The target is a DUF1659 domain-containing protein from Lactobacillaceae, possibly just one domain of it: MKKTWIKANATYTMVGAGHEKGLRRNFTNVVEDVSDEQLTKFGAVLADLSGDSFEKVVVNNATIIAE

The starting binder is a nanobody (VHH): EVQLVESGGGLVQAGDSLRLSCTASGRISSDSYVAWFRQAPGKEREFVSVILLGFRGADYADSVRGRFSISADSAKNTVYLQMNSLKPEDTAVYYCAVARDPNSTRMRYPSEYAHWGQGTQVTVSS

The predicted pose of the binder on its target:
């Protein structure tokens, strides 16, 4: 049984004028060992650049399990 | 001490593309932000794009969003700016810079950057 991580993405939800229910921004090629600090820090950068507020980030990992 | 060298600038016509390169002489941490700024004659240095190297998260000024793309090749210590659909308004000296503090979040402000390249001229004629 082999377990192989293959990819991750991070989906940020930003809230602000014109998207009060949330605007999702997806980022691919996220490294396997990304830290919570890196994720929250980038969310704050996005908020500063756009004028929106950073609400949350969801990291999705894909892993193959095979014989 | 890190030194940055921009290249790839030139004279092009409106609608053309250019790819700028920013090569670092030393190692840049994967937690570092690298940004492109530009300065047109008589204007202040203006934010263009930023990338977080290890994560590859990137964002752009509204004036270039959809036309410019920032990327990195960590093996070559190089950050790129692909500039498509160039307009005369994009004429400027383009600078790359590395953020002073990897924990800062105010990436659109030049004061947050410690290491700057000498710039490469991009001229877009109509």
């Amino acid at each position: 049984m082999k377990k192989t991580w293959i990819k991750a993405n991070a989906t940020y939800t930003m809230v602000g004028a014109g998207h009060e229910k949330g605007l999702r921004r997806n980022f691919t090629n996220v490294v396997e060992d990304v830290s919570d600090e890196q994720l929250t820090k980038f969310g704050a950068v996005l908020a500063d650049l756009s004028g929106d507020s950073f609400e949350k980030v969801v990291v999705n990992n894909a892993t193959i399990i095979a014989e | 001490e890190v030194q940055l060298v921009e290249s790839g600038g030139g004279l092009v016509q409106a609608g053309d593309s250019l790819r700028l390169s920013c090569t670092a002489s030393g190692r840049i941490s994967s937690d570092s932000y690298v940004a492109w700024f530009r300065q047109a004659p008589g204007k202040e240095r203006e934010f263009v794009s930023v990338i977080l190297l290890g994560f590859r998260g990137a964002d752009y000024a509204d004036s270039v969003r959809g036309r410019f793309s920032i990327s990195a090749d960590s093996a070559k210590n190089t950050v790129y700016l692909q500039m498509n659909s160039l307009k005369p308004e994009d004429t400027a000296v383009y600078y790359c810079a590395v953020a002073r503090d990897p924990n800062s979040t105010r990436m659109r402000y030049p004061s947050e950057y410690a290491h700057w390249g000498q710039g490469t001229q991009v001229t877009v004629s109509s």

The site centres on a helical stretch of the target that includes Q38, L39, K41, F42, V45, L46, D48 and L49. Beside it lie the target's strand residues A10, Y12, R25 and F27, and a loop carrying V30, V31 and V34. Numbering is sequential along each chain and follows no antibody scheme. All structures and outcomes here are predictions from a model, and none has been checked by experiment.

## Candidate 1

In the binder's CDR2, V50 grazes target L49, while D59 forms a salt bridge with target R25 and rests against L46 and L49. What happens with V to R at position 50 and D to W at position 59?

The pair ranks worse, so the starting design stays. The model cannot place this binder reliably, which leaves no new contacts to read. A charge beside a hydrophobic surface could be responsible, as could an oversized ring.

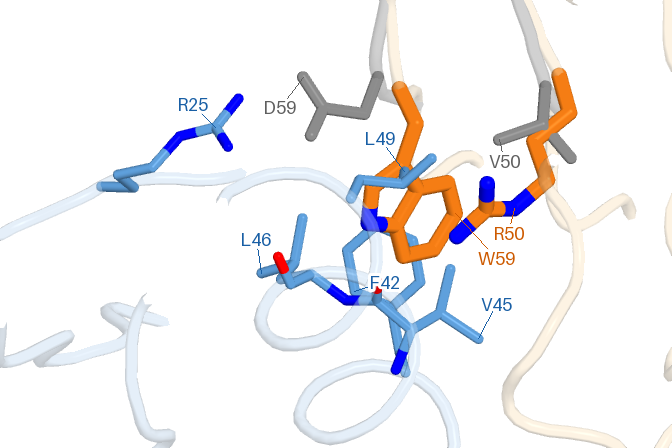
V to R at position 50 and D to W at position 59 are laid onto the earlier pose, with old side chains gray, new ones orange and target R25, F42, V45, L46 and L49 blue. In every panel, a dashed line is a polar contact in that particular model; some don't hold up in repeat predictions, and the text doesn't count them.

## Candidate 2

The binder's Y33, in CDR1, lies against target V45. How does Y to W at position 33 fare?

Predicted affinity increases, making this the best design so far. W33 reaches target K41 and F42 as well as V45, so the broader ring probably covers the helix more fully. Elsewhere, binder L52 settles against target Q38 and K41, and binder D31 trades its hydrogen bond to Q38 for a backbone one to K41. Binder F55 loses target Y12, and binder T105 loses V45.

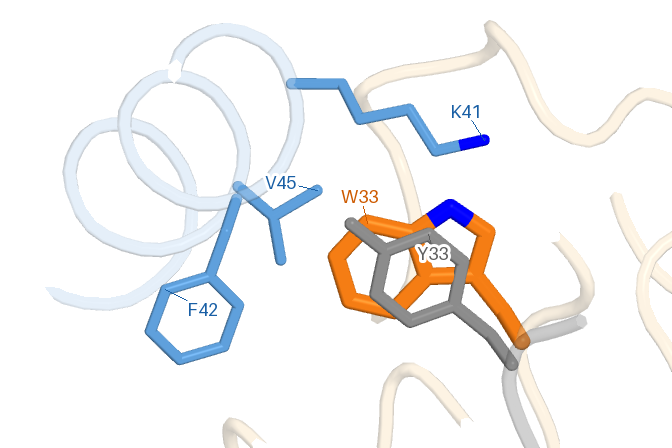
Y to W at position 33 is shown with target K41, F42 and V45.

## Candidate 3

Binder V50 only skims target L49, whereas F55, also in CDR2, sits among target A10, V30, V34, L39 and F42. What comes of V to L at position 50 with F to M at position 55?

The result is a predicted gain, and both substitutions are carried forward with W33. Binder L50 lightly touches target F42, V45 and L49. M55 gives up target A10, keeps its other neighbours, and adds Q38 and a backbone-to-backbone hydrogen bond with V31. Flexible methionine may fit this hydrophobic patch better, or leucine may fill spare room, but their contributions cannot be separated here.

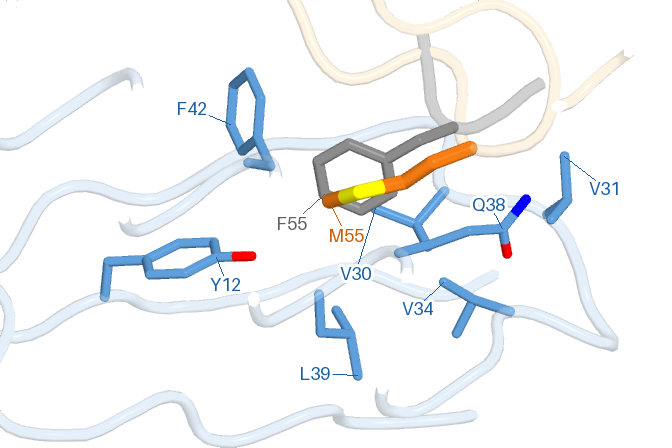
F to M at position 55 appears among target Y12, V30, V31, V34, Q38, L39 and F42.

## Candidate 4

Binder D59 pairs with target R25 and contacts L46 and L49. In CDR3, R108 leans on target L49 and hydrogen-bonds to its backbone. What is the effect of D to A at position 59 plus R to L at position 108?

Together they are predicted to be damaging and are dropped. A59 contacts only target F42, L108 lies against target D48 and L49, and binder M55 loses its backbone bond to V31. Lost polar contacts or reduced coverage of the target's leucines could explain the result.

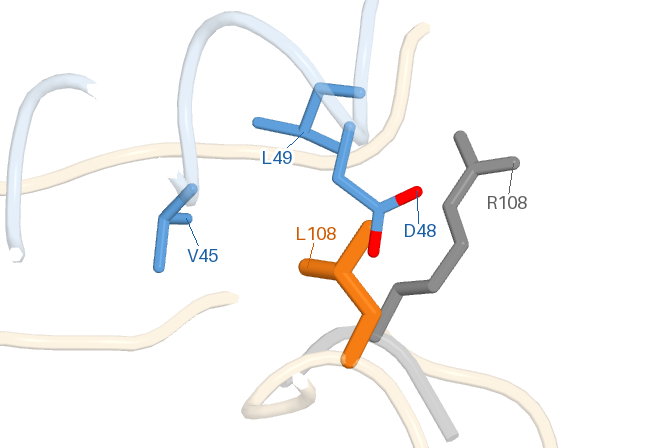
R to L at position 108 is drawn beside target V45, D48 and L49.

## Candidate 5

G54 in the binder's CDR2 makes only glancing contact with target V31 and Q38. What does G to W at position 54 do?

It brings a large predicted loss, and glycine stays. W54 does press against target V31, D33, V34 and Q38, but binder M55 loses its contacts with V31 and Q38, and binder D31 loses its bond to target K41. Contacts gained by binder L50 and N103 do not compensate. The loop may need glycine's small size or backbone freedom to seat its neighbours.

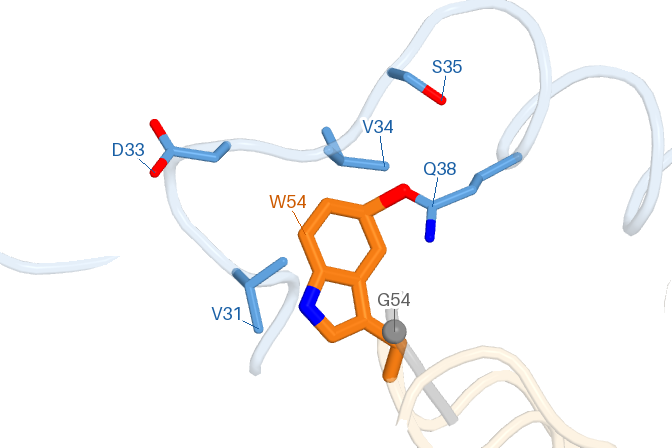
G to W at position 54 is shown with target V31, D33, V34, S35 and Q38.

## Candidate 6

In the binder's CDR3, N103 brushes target E37 and K41, and S104 brushes target V45. How do N to Q at position 103 and S to R at position 104 compare?

This candidate ranks worse than the best design so far and is set aside. Q103 hydrogen-bonds to target E37, while R104 finds no lasting partner. Binder S30 and L52 gain contacts as binder D31 and M55 lose some, so the new bond may come with a less favorable overall fit.

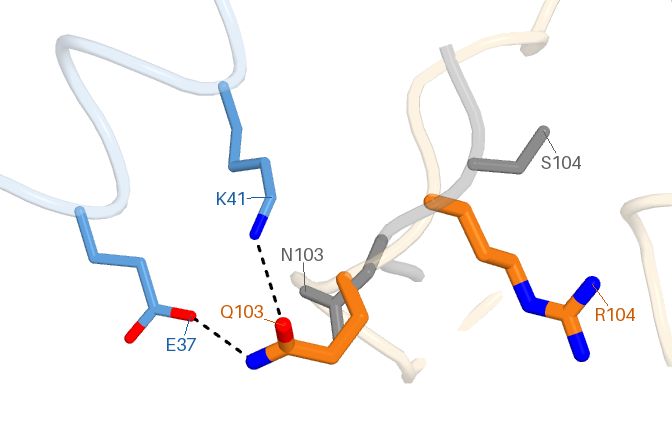
N to Q at position 103 and S to R at position 104 appear with target E37 and K41.

## Candidate 7

The binder's T105, in CDR3, rests on target A44. What follows from T to W at position 105?

Predicted affinity decreases sharply, so threonine is retained. No dependable binding pose emerges. A plausible reading is that there is too little room above the helix for so large a ring.

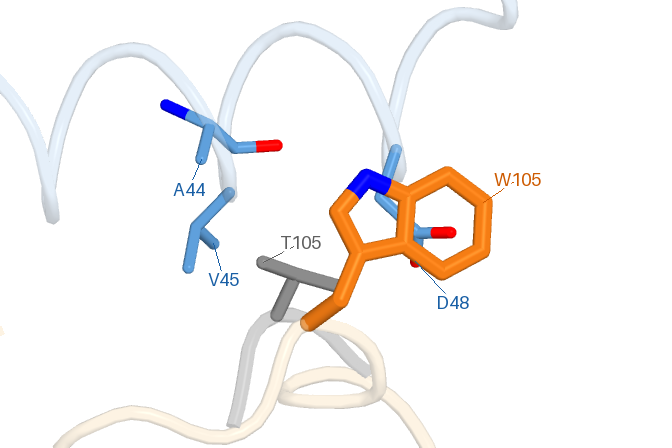
T to W at position 105 is laid onto the earlier pose beside target A44, V45 and D48.

## Candidate 8

P102, also in the binder's CDR3, hydrogen-bonds through its backbone to target K41. Does P to S at position 102 matter?

The substitution is predicted to be tolerated, with essentially no change in rank, and is not adopted. S102 makes the same bond, presumably because a backbone contact depends little on this side chain. Binder M55 loses its backbone bond to target V31 at no evident cost.

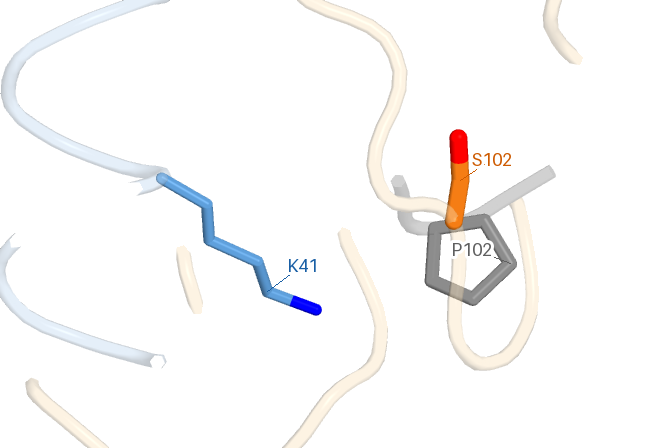
P to S at position 102 is drawn next to target K41.

## Candidate 9

Binder D59 in CDR2 combines a salt bridge to target R25 with packing against L46 and L49. Where does D to M at position 59 leave the design?

It ranks about level, and aspartate remains. M59 gives up the salt bridge but spreads over target F42, V45, L46 and L49. Binder L52 also gains F42, while binder R108 loses its bond to the L49 backbone. Added hydrophobic contact seems to offset the polar losses, suggesting that the salt bridge is replaceable.

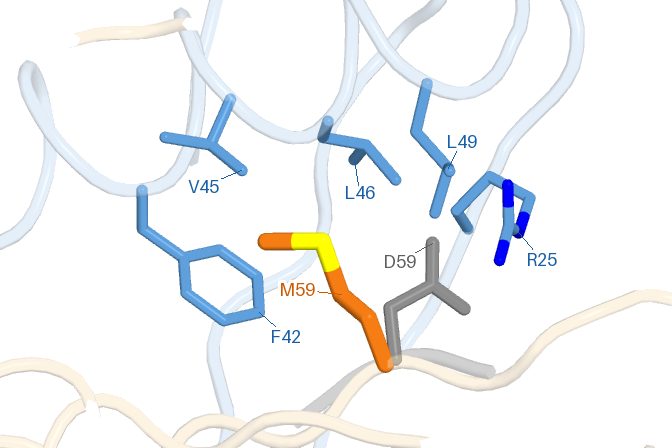
D to M at position 59 is shown with target R25, F42, V45, L46 and L49.

## Candidate 10

In CDR2, binder M55 contacts target V30, V34, Q38, L39 and F42 and bonds to the V31 backbone, while binder A58 grazes target F27 and F42. What about M to V at position 55 with A to E at position 58?

The outcome is a predicted loss, and neither is kept. V55 reaches only target Q38 and L39, and E58 lies against target F27. Although binder L50 and L52 gain packing, valine probably leaves the hydrophobic patch underfilled. Placing a charge beside an aromatic ring may add to the cost.

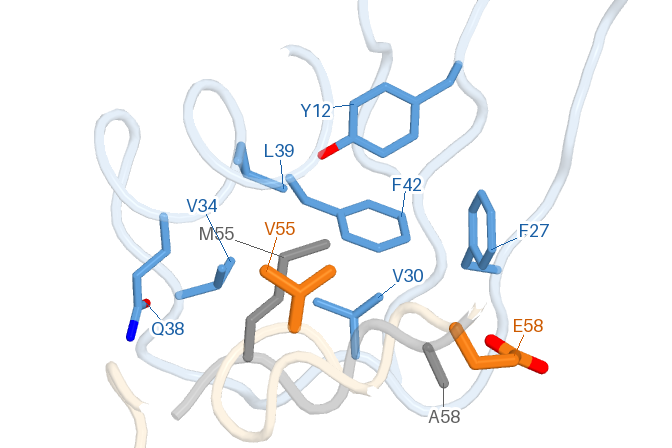
M to V at position 55 and A to E at position 58 appear with target Y12, F27, V30, V34, Q38, L39 and F42.

## Candidate 11

The binder's L52, in CDR2, sits against target Q38. How does the design respond to L to I at position 52?

It ranks far worse and cannot be placed on the target with confidence, so leucine stays. No contacts are available to explain this. Isoleucine is the same size but branches closer to the backbone, which might distort the loop or crowd its neighbours.

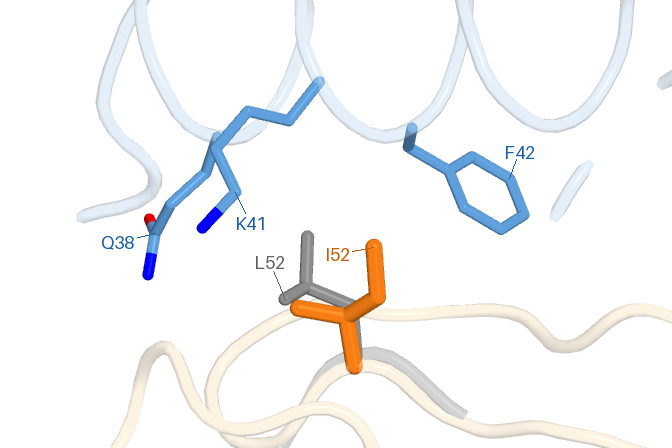
L to I at position 52 is laid onto the earlier pose with target Q38, K41 and F42.

## Candidate 12

Binder L50 lightly touches target F42, V45 and L49, and binder D59 engages target R25, L46 and L49. What results from L to V at position 50 and D to G at position 59?

Predicted affinity decreases, and the pair is discarded. V50 merely grazes target V45, and G59 does the same with target F42 and L49. Binder M55 and R108 also lose hydrogen bonds. Shortening both CDR2 side chains likely leaves the helix poorly covered, with nothing to replace the salt bridge.

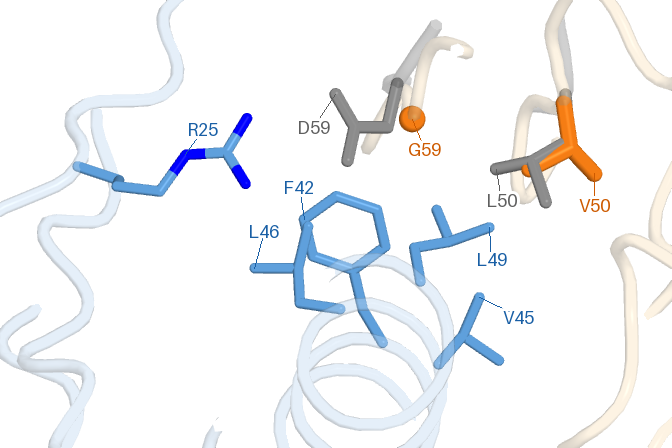
L to V at position 50 and D to G at position 59 are shown with target R25, F42, V45, L46 and L49.

## Candidate 13

N103 in the binder's CDR3 is only just in contact with target E37 and K41. What does N to D at position 103 bring?

Predicted affinity is about unchanged, so asparagine is kept. D103 forms a salt bridge with target K41. Its benefit may be cancelled by the cost of drawing charges out of water, or by repulsion from target E37.

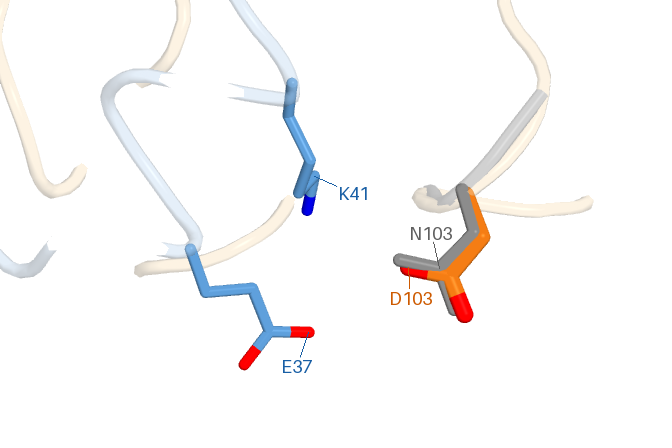
N to D at position 103 is drawn with target E37 and K41.

## Candidate 14

Binder M55 nestles among target V30, V34, Q38, L39 and F42, with a backbone bond to V31. How does M to K at position 55 turn out?

It is predicted to be severely damaging, and methionine stays. The model finds no convincing pose. Lysine is similarly long and flexible, so the likely problem is burying its charge among mostly hydrophobic residues.

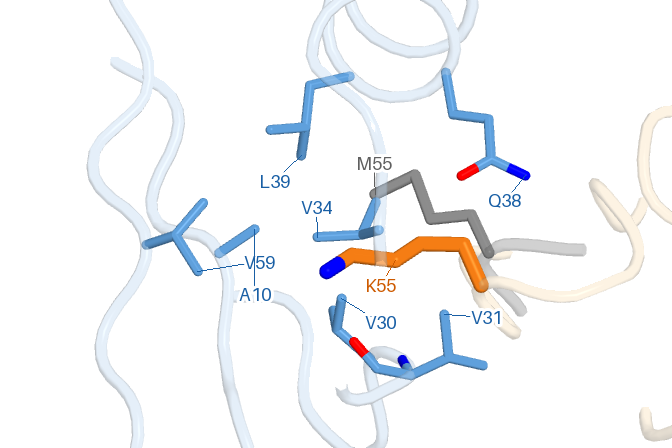
M to K at position 55 is laid onto the earlier pose among target A10, V30, V31, V34, Q38, L39 and V59.

## Candidate 15

The binder's L50 has only faint contact with target F42, V45 and L49. What happens after L to G at position 50?

A large predicted loss follows, with no trustworthy pose, and the substitution is rejected. Such light contacts do not explain an effect this large. Leucine may support neighbouring binder side chains, or glycine may loosen the start of CDR2.

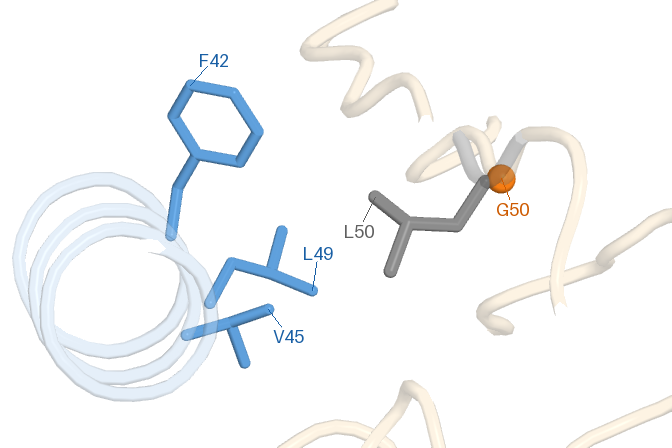
L to G at position 50 is laid onto the earlier pose near target F42, V45 and L49.

## Candidate 16

With binder L50 still skimming target F42, V45 and L49, how does L to H at position 50 fare?

This candidate ranks far worse, leaving leucine in place. H50 just reaches target V45, and binder L52 gains target F42. Bulk alone appears insufficient, since a flat, polar ring probably suits this hydrophobic space less well than leucine does.

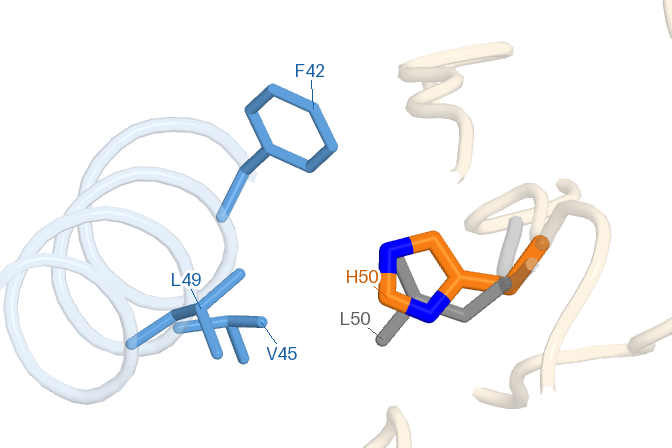
L to H at position 50 is shown beside target F42, V45 and L49.

## Candidate 17

G57, in the binder's CDR2, makes marginal contact with target F42. What is the effect of G to S at position 57?

The substitution is predicted to be advantageous and is kept. S57 fits against target F27 and F42, and binder L52 also gains F42, although binder M55 loses its backbone bond to target V31. A small side chain seems to fill a gap beside the aromatic rings without crowding them.

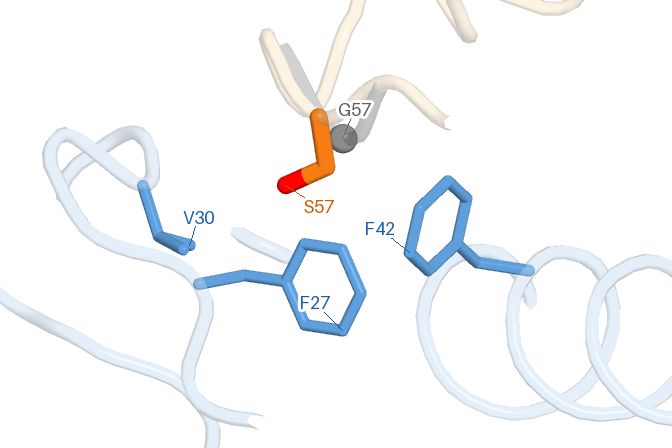
G to S at position 57 appears with target F27, V30 and F42.

## What the predictions favor

The best design overall is candidate 17, which carries W33, L50, M55 and S57: EVQLVESGGGLVQAGDSLRLSCTASGRISSDSWVAWFRQAPGKEREFVSLILLGMRSADYADSVRGRFSISADSAKNTVYLQMNSLKPEDTAVYYCAVARDPNSTRMRYPSEYAHWGQGTQVTVSS

It ranks far better than the starting nanobody, and its interface is predicted with moderate confidence.

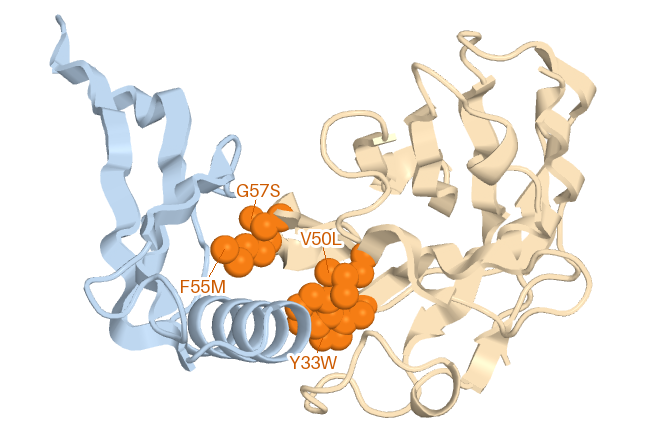
The whole final complex shows the target in pale blue and the binder in pale orange, with side chains that differ from the start as orange spheres.

The predictions favor a binder that covers the target's hydrophobic helix face at F42, V45 and L49 and reaches the patch around V30, V34 and L39. On the binder, that means a broad aromatic ring at 33, leucines at 50 and 52, a long uncharged side chain at 55 and a small serine at 57. Position 59 accepts either aspartate, which pairs with target R25, or methionine, which packs more widely.

Around this core, binder F47, T105 and M107 rest on the helix. The backbones of binder D31 and P102 bond to target K41, binder R56 bonds to target N29, and binder R108 pairs with target D48. Extra polar contacts from binder position 103 bring no predicted gain in the candidates tried, and the backbone bond to target V31 appears dispensable.

The predictions most clearly disfavor tryptophan at binder position 54 or 105, lysine at 55, isoleucine at 52, and glycine or histidine at 50. Shortening the side chain at 55 or 59 also looks unfavorable, though that evidence comes only from paired substitutions.